Q: The target is the bacterial biotin carboxyl carrier protein of acetyl-CoA carboxylase: MGTFYAASAPDAAPFVQVGDHVKKGQTVCLMEAMKMMNEVQAPCDCVIEEILQEDGALVSFGEPLLRYREG

The starting nanobody, numbered sequentially along its chain, is: EVQLVESGGGVVQPGGSLRLSCAASGSSVSSNEMAWYRQAPGKQRELVALIRSSGSINSADSVKGRFTISRVNAKDTVYLQMNSLRPEDTALYYCYMIDFSDGSISHYWGQGTLVTVSS

Predicted complex (target, then binder):
């Protein structure tokens, strides 16, 4: 289990929104597991198609966080 | 389905070395973020080292200079080379993946491999 965060802080703007163009290495969300925060970075230049978890949501292993399209 | 299988754990004397392996199936290690975490008895799980999809590496201060994360894409395997082992490195070591396959981002944990450092 881990916790999904869409923004760097509760009152901050989300890292990304649906339709955003992101560059390889750009942070798209945070995952907290066992009190360790990990920045999830885009693996390529891509467009965000869906954000499948809400800020603060508990996420099981294998559950998708975001969907994206290369481009 | 993605699975992570750790191996290489064992009992080693202080000052010794050990290399852990994490074999991935159902996805590759080449385009994904891979990491090692550990959990010692009575402590919370902590990050040991990670290698991002970009190839950037980050390690915990407690293991810098002693542990090295690497990956071999042809084998779909990530390694943790542990040198100058100390009794406080005794822990269950877990492989972790952030999977970027198929236009989705998801995450997976392995079951862990035990490392015991004792004289």
């Amino acid at each position: 289990m881990g916790t999904f965060y869409a923004a760097s802080a509760p009152d901050a703007a989300p890292f990304v929104q649906v339709g955003d163009h992101v560059k390889k290495g750009q942070t798209v969300c945070l995952m907290e597991a066992m009190k360790m925060m990990n920045e999830v970075q885009a693996p390529c230049d891509c467009v965000i198609e869906e954000i499948l978890q809400e800020d603060g949501a508990l996420v099981s292993f294998g559950e998708p966080l975001l969907r994206y399209r290369e481009g | 389905e993605v699975q992570l299988v750790e191996s290489g754990g064992g009992v080693v004397q202080p000052g010794g070395s050990l290399r852990l392996s994490c074999a991935a199936s159902g996805s590759s290690v080449s385009s994904n973020e891979m990491a090692w975490y550990r959990q010692a008895p009575g402590k919370q799980r902590e990050l040991v080292a990670l290698i991002r999809s970009s190839g950037s590496i980050n390690s915990a201060d407690s293991v810098k200079g002693r542990f090295t994360i690497s990956r071999v894409n042809a084998k779909d395997t990530v390694y943790l080379q542990m040198n100058s082992l100390r009794p406080e490195d005794t822990a269950l070591y877990y492989c972790y993946m952030i999977d970027f396959s198929d236009g989705s981002i998801s995450h997976y944990w392995g079951q862990g491999t035990l490392v015991t450092v004792s004289s």

A: All structures and effects on binding here are computed, reflecting a prediction model's judgment of the interface rather than measurements.

Q: What does G103R/I105K do in the nanobody's CDR3?

A: Predicted binding is weaker. Neither the starting design nor this mutant, with its added positive charges, settles into a reliable pose, so contacts cannot explain the difference. The starting design remains the current lead.

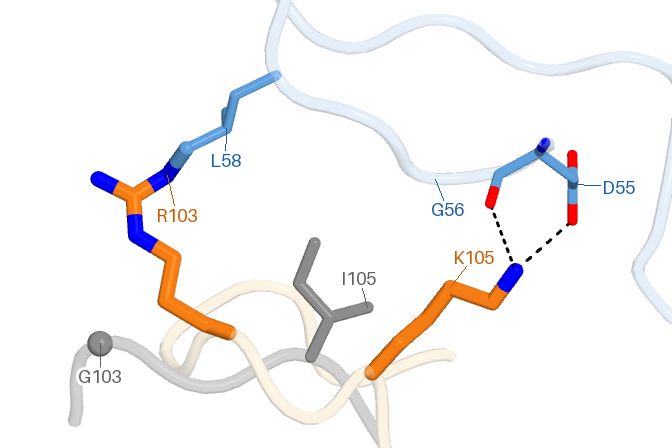
G103R/I105K near target D55, G56 and L58, with the old binder overlaid on the new pose, old side chains gray, new ones orange and target residues blue. Each close-up shows one of several predicted models, with close polar atoms joined by dashes; the discussion ignores those that don't recur across predictions.

Q: What about M34V/H107L, in CDR1 and CDR3?

A: This pair is predicted to be advantageous and becomes the current lead. A credible pose appears, with binder L107 against the target's hydrophobic M31, V40 and L65 and its backbone hydrogen-bonded to that of target G62. Binder V34 makes no consistent contact. Leucine plausibly suits this greasy patch better than polar histidine, though the mutant does not separate the two mutations.

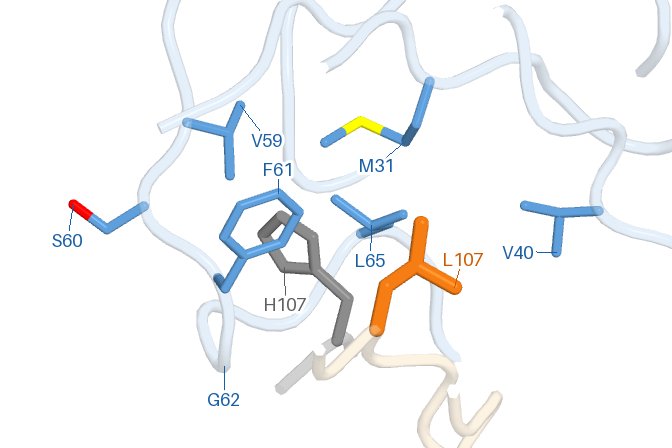
H107L beside target M31, V40, V59, S60, F61, G62 and L65.

Q: How does I105P in CDR3 fare?

A: It is predicted to be severely damaging. In the current lead, I105 rests on target V40 and Y68 and forms backbone hydrogen bonds with target L65 and L66, like an added beta strand. With proline, the pose becomes unreliable. Proline has no backbone NH to donate and fits strands poorly, which probably disrupts that pairing.

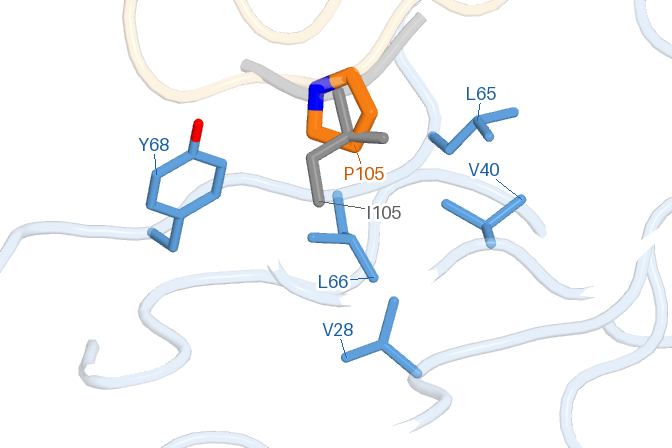
I105P with target V28, V40, L65, L66 and Y68.

Q: And I98L, also in CDR3?

A: Predicted binding is weaker. I98 sits against target V40, whereas leucine only grazes V40 and Q41, and binder L107 loses its contact with target L65. The two side chains are equally large, so the position of the branch seems to matter for the fit.

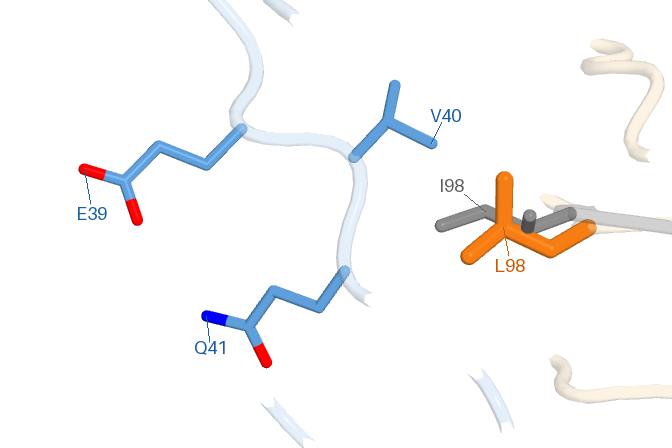
I98L beside target E39, V40 and Q41.

Q: What happens with I105L?

A: The mutation is predicted to be damaging. Isoleucine's contacts with target V40 and Y68 and its backbone pairing give way to an uncertain pose. Leucine keeps the backbone NH, but it lacks the beta branch that inclines isoleucine toward an extended strand, a possible reason for the loss.

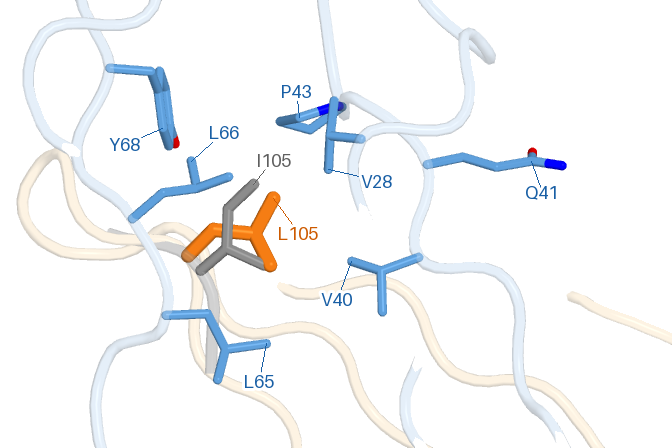
I105L among target V28, V40, Q41, P43, L65, L66 and Y68.

Q: What is the effect of D102G/S106D in CDR3?

A: It gives weaker predicted binding. In the current lead, D102 makes a backbone hydrogen bond to target R67, and S106 lies against target G62. The mutant has no dependable pose. Glycine may loosen the loop, or the new aspartate may be repelled by target E63, but neither mutation can be singled out.

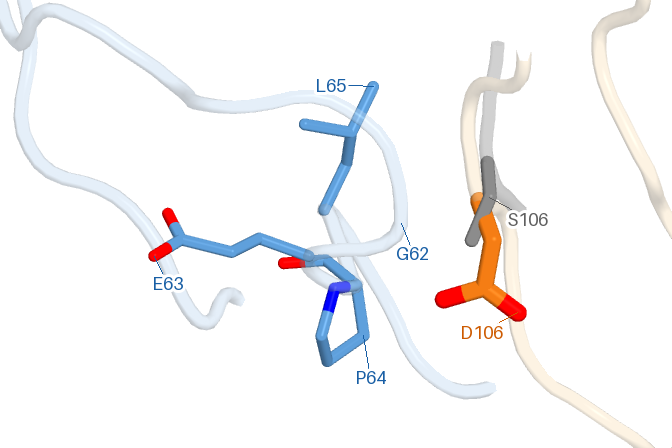
S106D near target G62, E63, P64 and L65.

Q: How about S104T/L107V in the same loop?

A: The pair is predicted to be tolerated, with little change, and is not carried forward. Binder position 104 trades a hydrogen bond to target R67 for contact with P64. The shorter V107 keeps target M31 and the backbone bond to G62 but no longer reaches V40 or L65. A gain at one position could be masking a loss at the other.

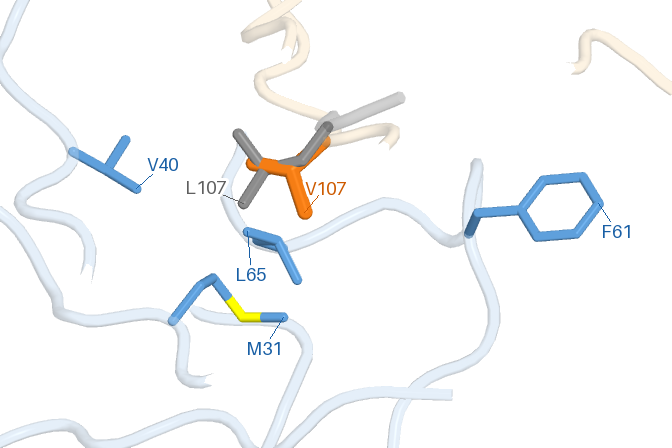
L107V with target M31, V40, F61 and L65.

Q: What does Y96R do, at the base of CDR3?

A: Predicted binding is stronger, making this the current lead. Tyrosine lay against target N38, which arginine only brushes. Meanwhile binder L107 gives up target L65 and gains N38 and F61, and binder Y37 loses its hydrogen bond to N38. The benefit may come from this repacking, or from a positive charge near target E39, though no salt bridge is seen.

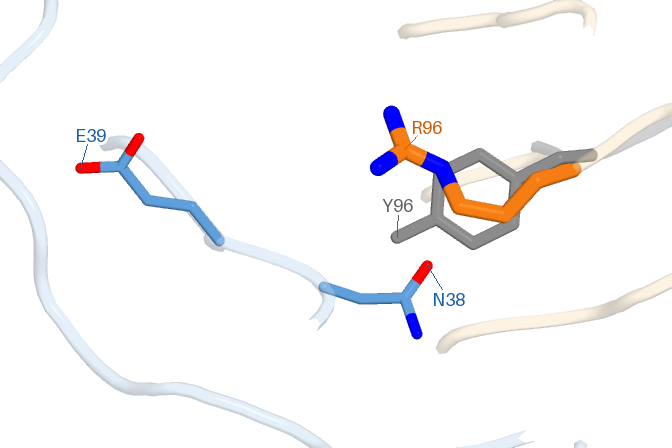
Y96R beside target N38 and E39.

Q: And S53I, in CDR2?

A: It is predicted to be damaging. Serine and isoleucine both make only glancing contact with target P43, so the contacts leave this unexplained. The mutation may simply add hydrophobic surface that stays exposed.

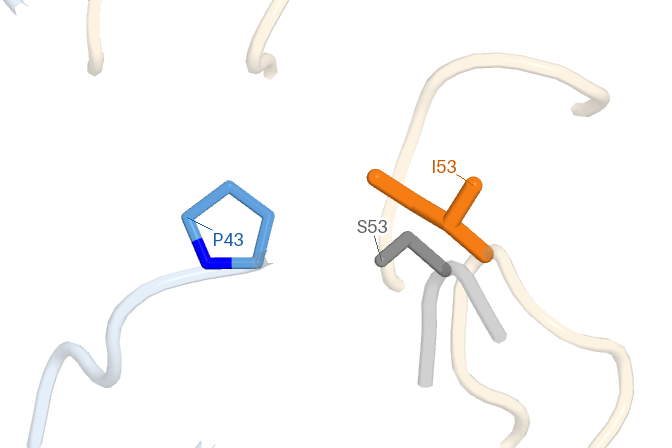
S53I near target P43.

Q: What comes of F100L/D102N in CDR3?

A: Predicted binding is much weaker. In the current lead, F100 lies on target P43 and makes a backbone hydrogen bond to Y68, while D102 makes one to target R67. The mutant cannot be placed reliably. Losing an aromatic ring against proline, or a negative charge near arginine, could each contribute.

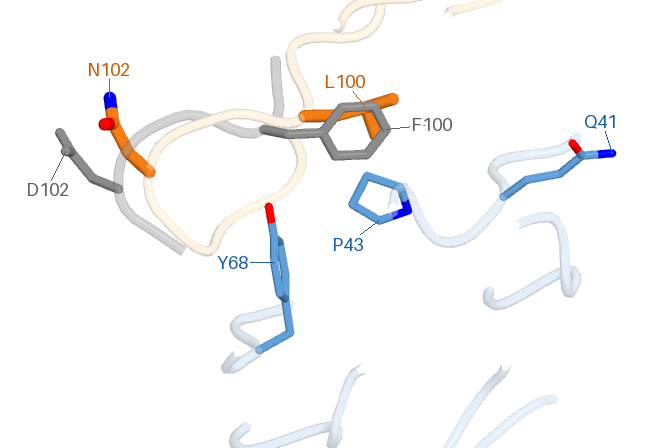
F100L/D102N with target Q41, P43 and Y68.

Q: How does Y108L, late in CDR3, turn out?

A: It is predicted to be advantageous and joins the current lead. Tyrosine and leucine both rest against target G62, so the contacts offer no clear reason. Perhaps the smaller side chain fits more easily beside this target loop.

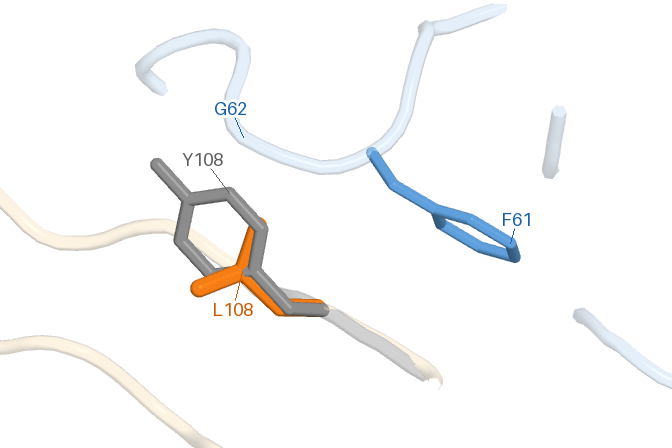
Y108L beside target F61 and G62.

Q: What if L107H restores the original histidine?

A: That is predicted to be highly damaging. Histidine still touches target M31 and N38, but the contact with F61 and the backbone bond to G62 disappear. So does a hydrogen bond that binder R96 makes to target N38 in the current lead. This mutation isolates position 107 and, together with the tolerated valine mutant, suggests that the patch prefers an aliphatic side chain.

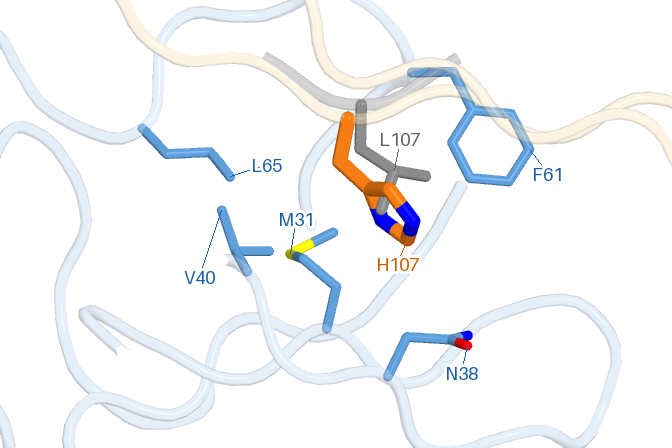
L107H among target M31, N38, V40, F61 and L65.

Q: What about S104L in CDR3?

A: Predicted binding is stronger, and the mutant becomes the current lead. By this stage, serine only skims target P64, L66, R67 and Y68. Leucine settles against P64 and R67, probably covering the proline ring and the nonpolar stem of the arginine. The gain comes even though binder R96 loses its hydrogen bond to target N38.

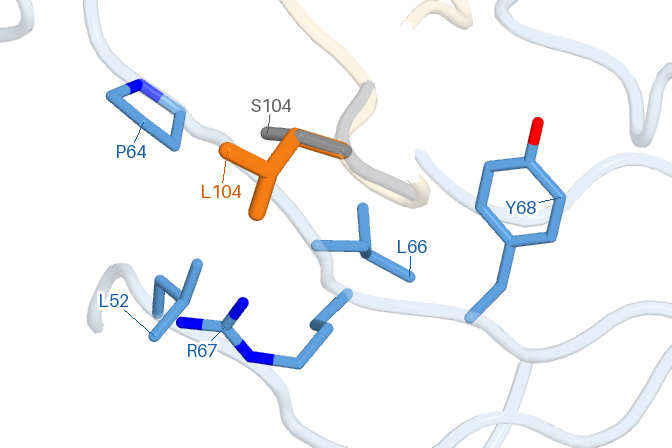
S104L with target L52, P64, L66, R67 and Y68.

Q: What does I105L do in this background?

A: It is again predicted to be damaging, although the pose now holds. Leucine keeps the backbone pairing with target L65 and L66 and the contact with Y68, while exchanging side-chain contact with L66 for V40 and P43. Binder R45 even gains a hydrogen bond to the backbone of target M34. These contacts do not explain the decline, but both leucine mutants fit a preference for isoleucine's beta-branched shape.

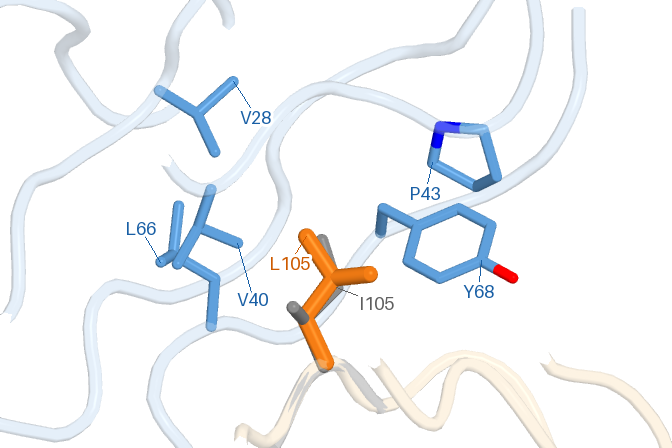
I105L among target V28, V40, P43, L66 and Y68.

Q: How does F100T fare?

A: Predicted binding is far weaker. Threonine retains the contact with target P43 and the backbone bond to Y68, but binder L107 loses target F61. A small polar side chain probably covers the proline less well than a phenyl ring, which may unsettle the rest of CDR3. That also fits the earlier mutant containing F100L.

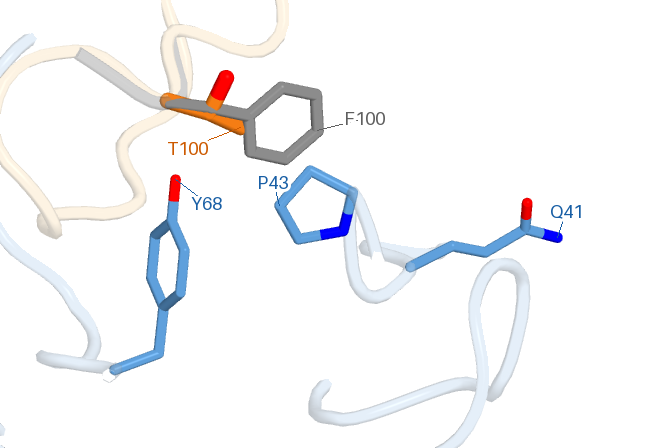
F100T beside target Q41, P43 and Y68.

Q: And G103I?

A: It is predicted to be very damaging. Isoleucine keeps glycine's backbone hydrogen bond with target Y68 and adds contact with R67, so no lost contact accounts for this. The loop may need a bend here that glycine adopts easily and a bulky residue resists.

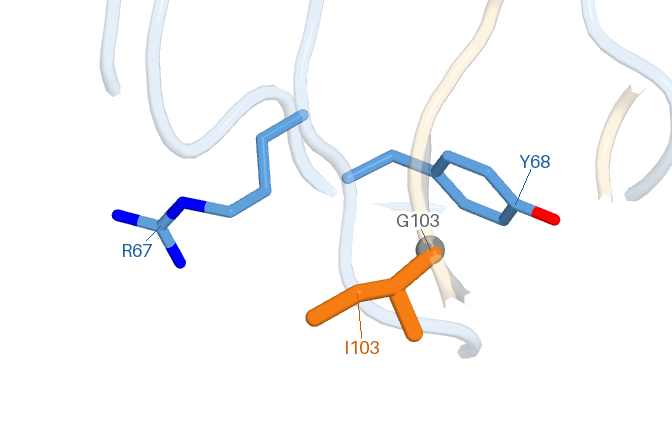
G103I with target R67 and Y68.

Q: Which design comes out best overall?

A: The current lead, carrying M34V/Y96R/S104L/H107L/Y108L, has far stronger predicted binding than the start and a confidently modelled interface. Its sequence is: EVQLVESGGGVVQPGGSLRLSCAASGSSVSSNEVAWYRQAPGKQRELVALIRSSGSINSADSVKGRFTISRVNAKDTVYLQMNSLRPEDTALYYCRMIDFSDGLISLLWGQGTLVTVSS

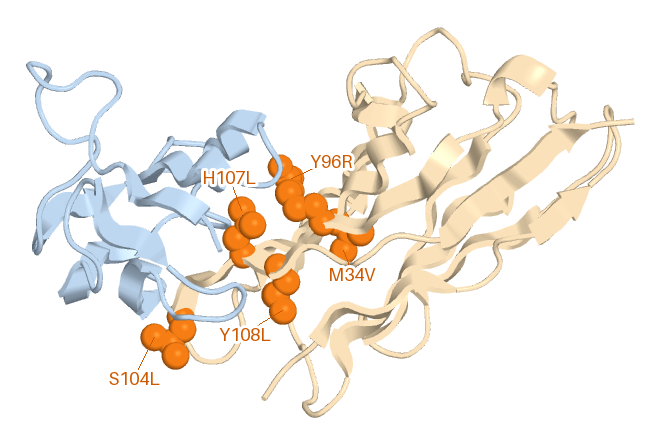
The final complex, with the target pale blue, the binder pale orange and side chains that differ from the start as orange spheres.

Q: What does this target want from a binder?

A: The predictions favor a CDR3 that runs along the target's edge and pairs backbone to backbone: binder G103 with target Y68, I105 with L65 and L66, and L107 with G62.

Well-fitted hydrophobic side chains support that pairing. The favored binder residues are isoleucine at 98 against target V40, phenylalanine at 100 on P43, leucine at 104 over P64 and R67, isoleucine at 105 against L66 and Y68, and an aliphatic residue at 107 by M31, N38 and F61. Arginine at 96 and leucine at 108 are each preferred to tyrosine, for less clear reasons.

The framework contributes too, though its positions were not varied. Binder Y37, R45, Y94 and W109 gather around target M34 and M36, with W109 also meeting N38 and F61. In CDR2, R52 hydrogen-bonds to target Q41.

The predictions argue against proline at binder position 105, histidine at 107, bulk at 103, isoleucine at 53 and giving up the ring at 100. Even leucine in place of isoleucine is disfavored at 98 and 105, so hydrophobicity appears to help only when the shape suits the site.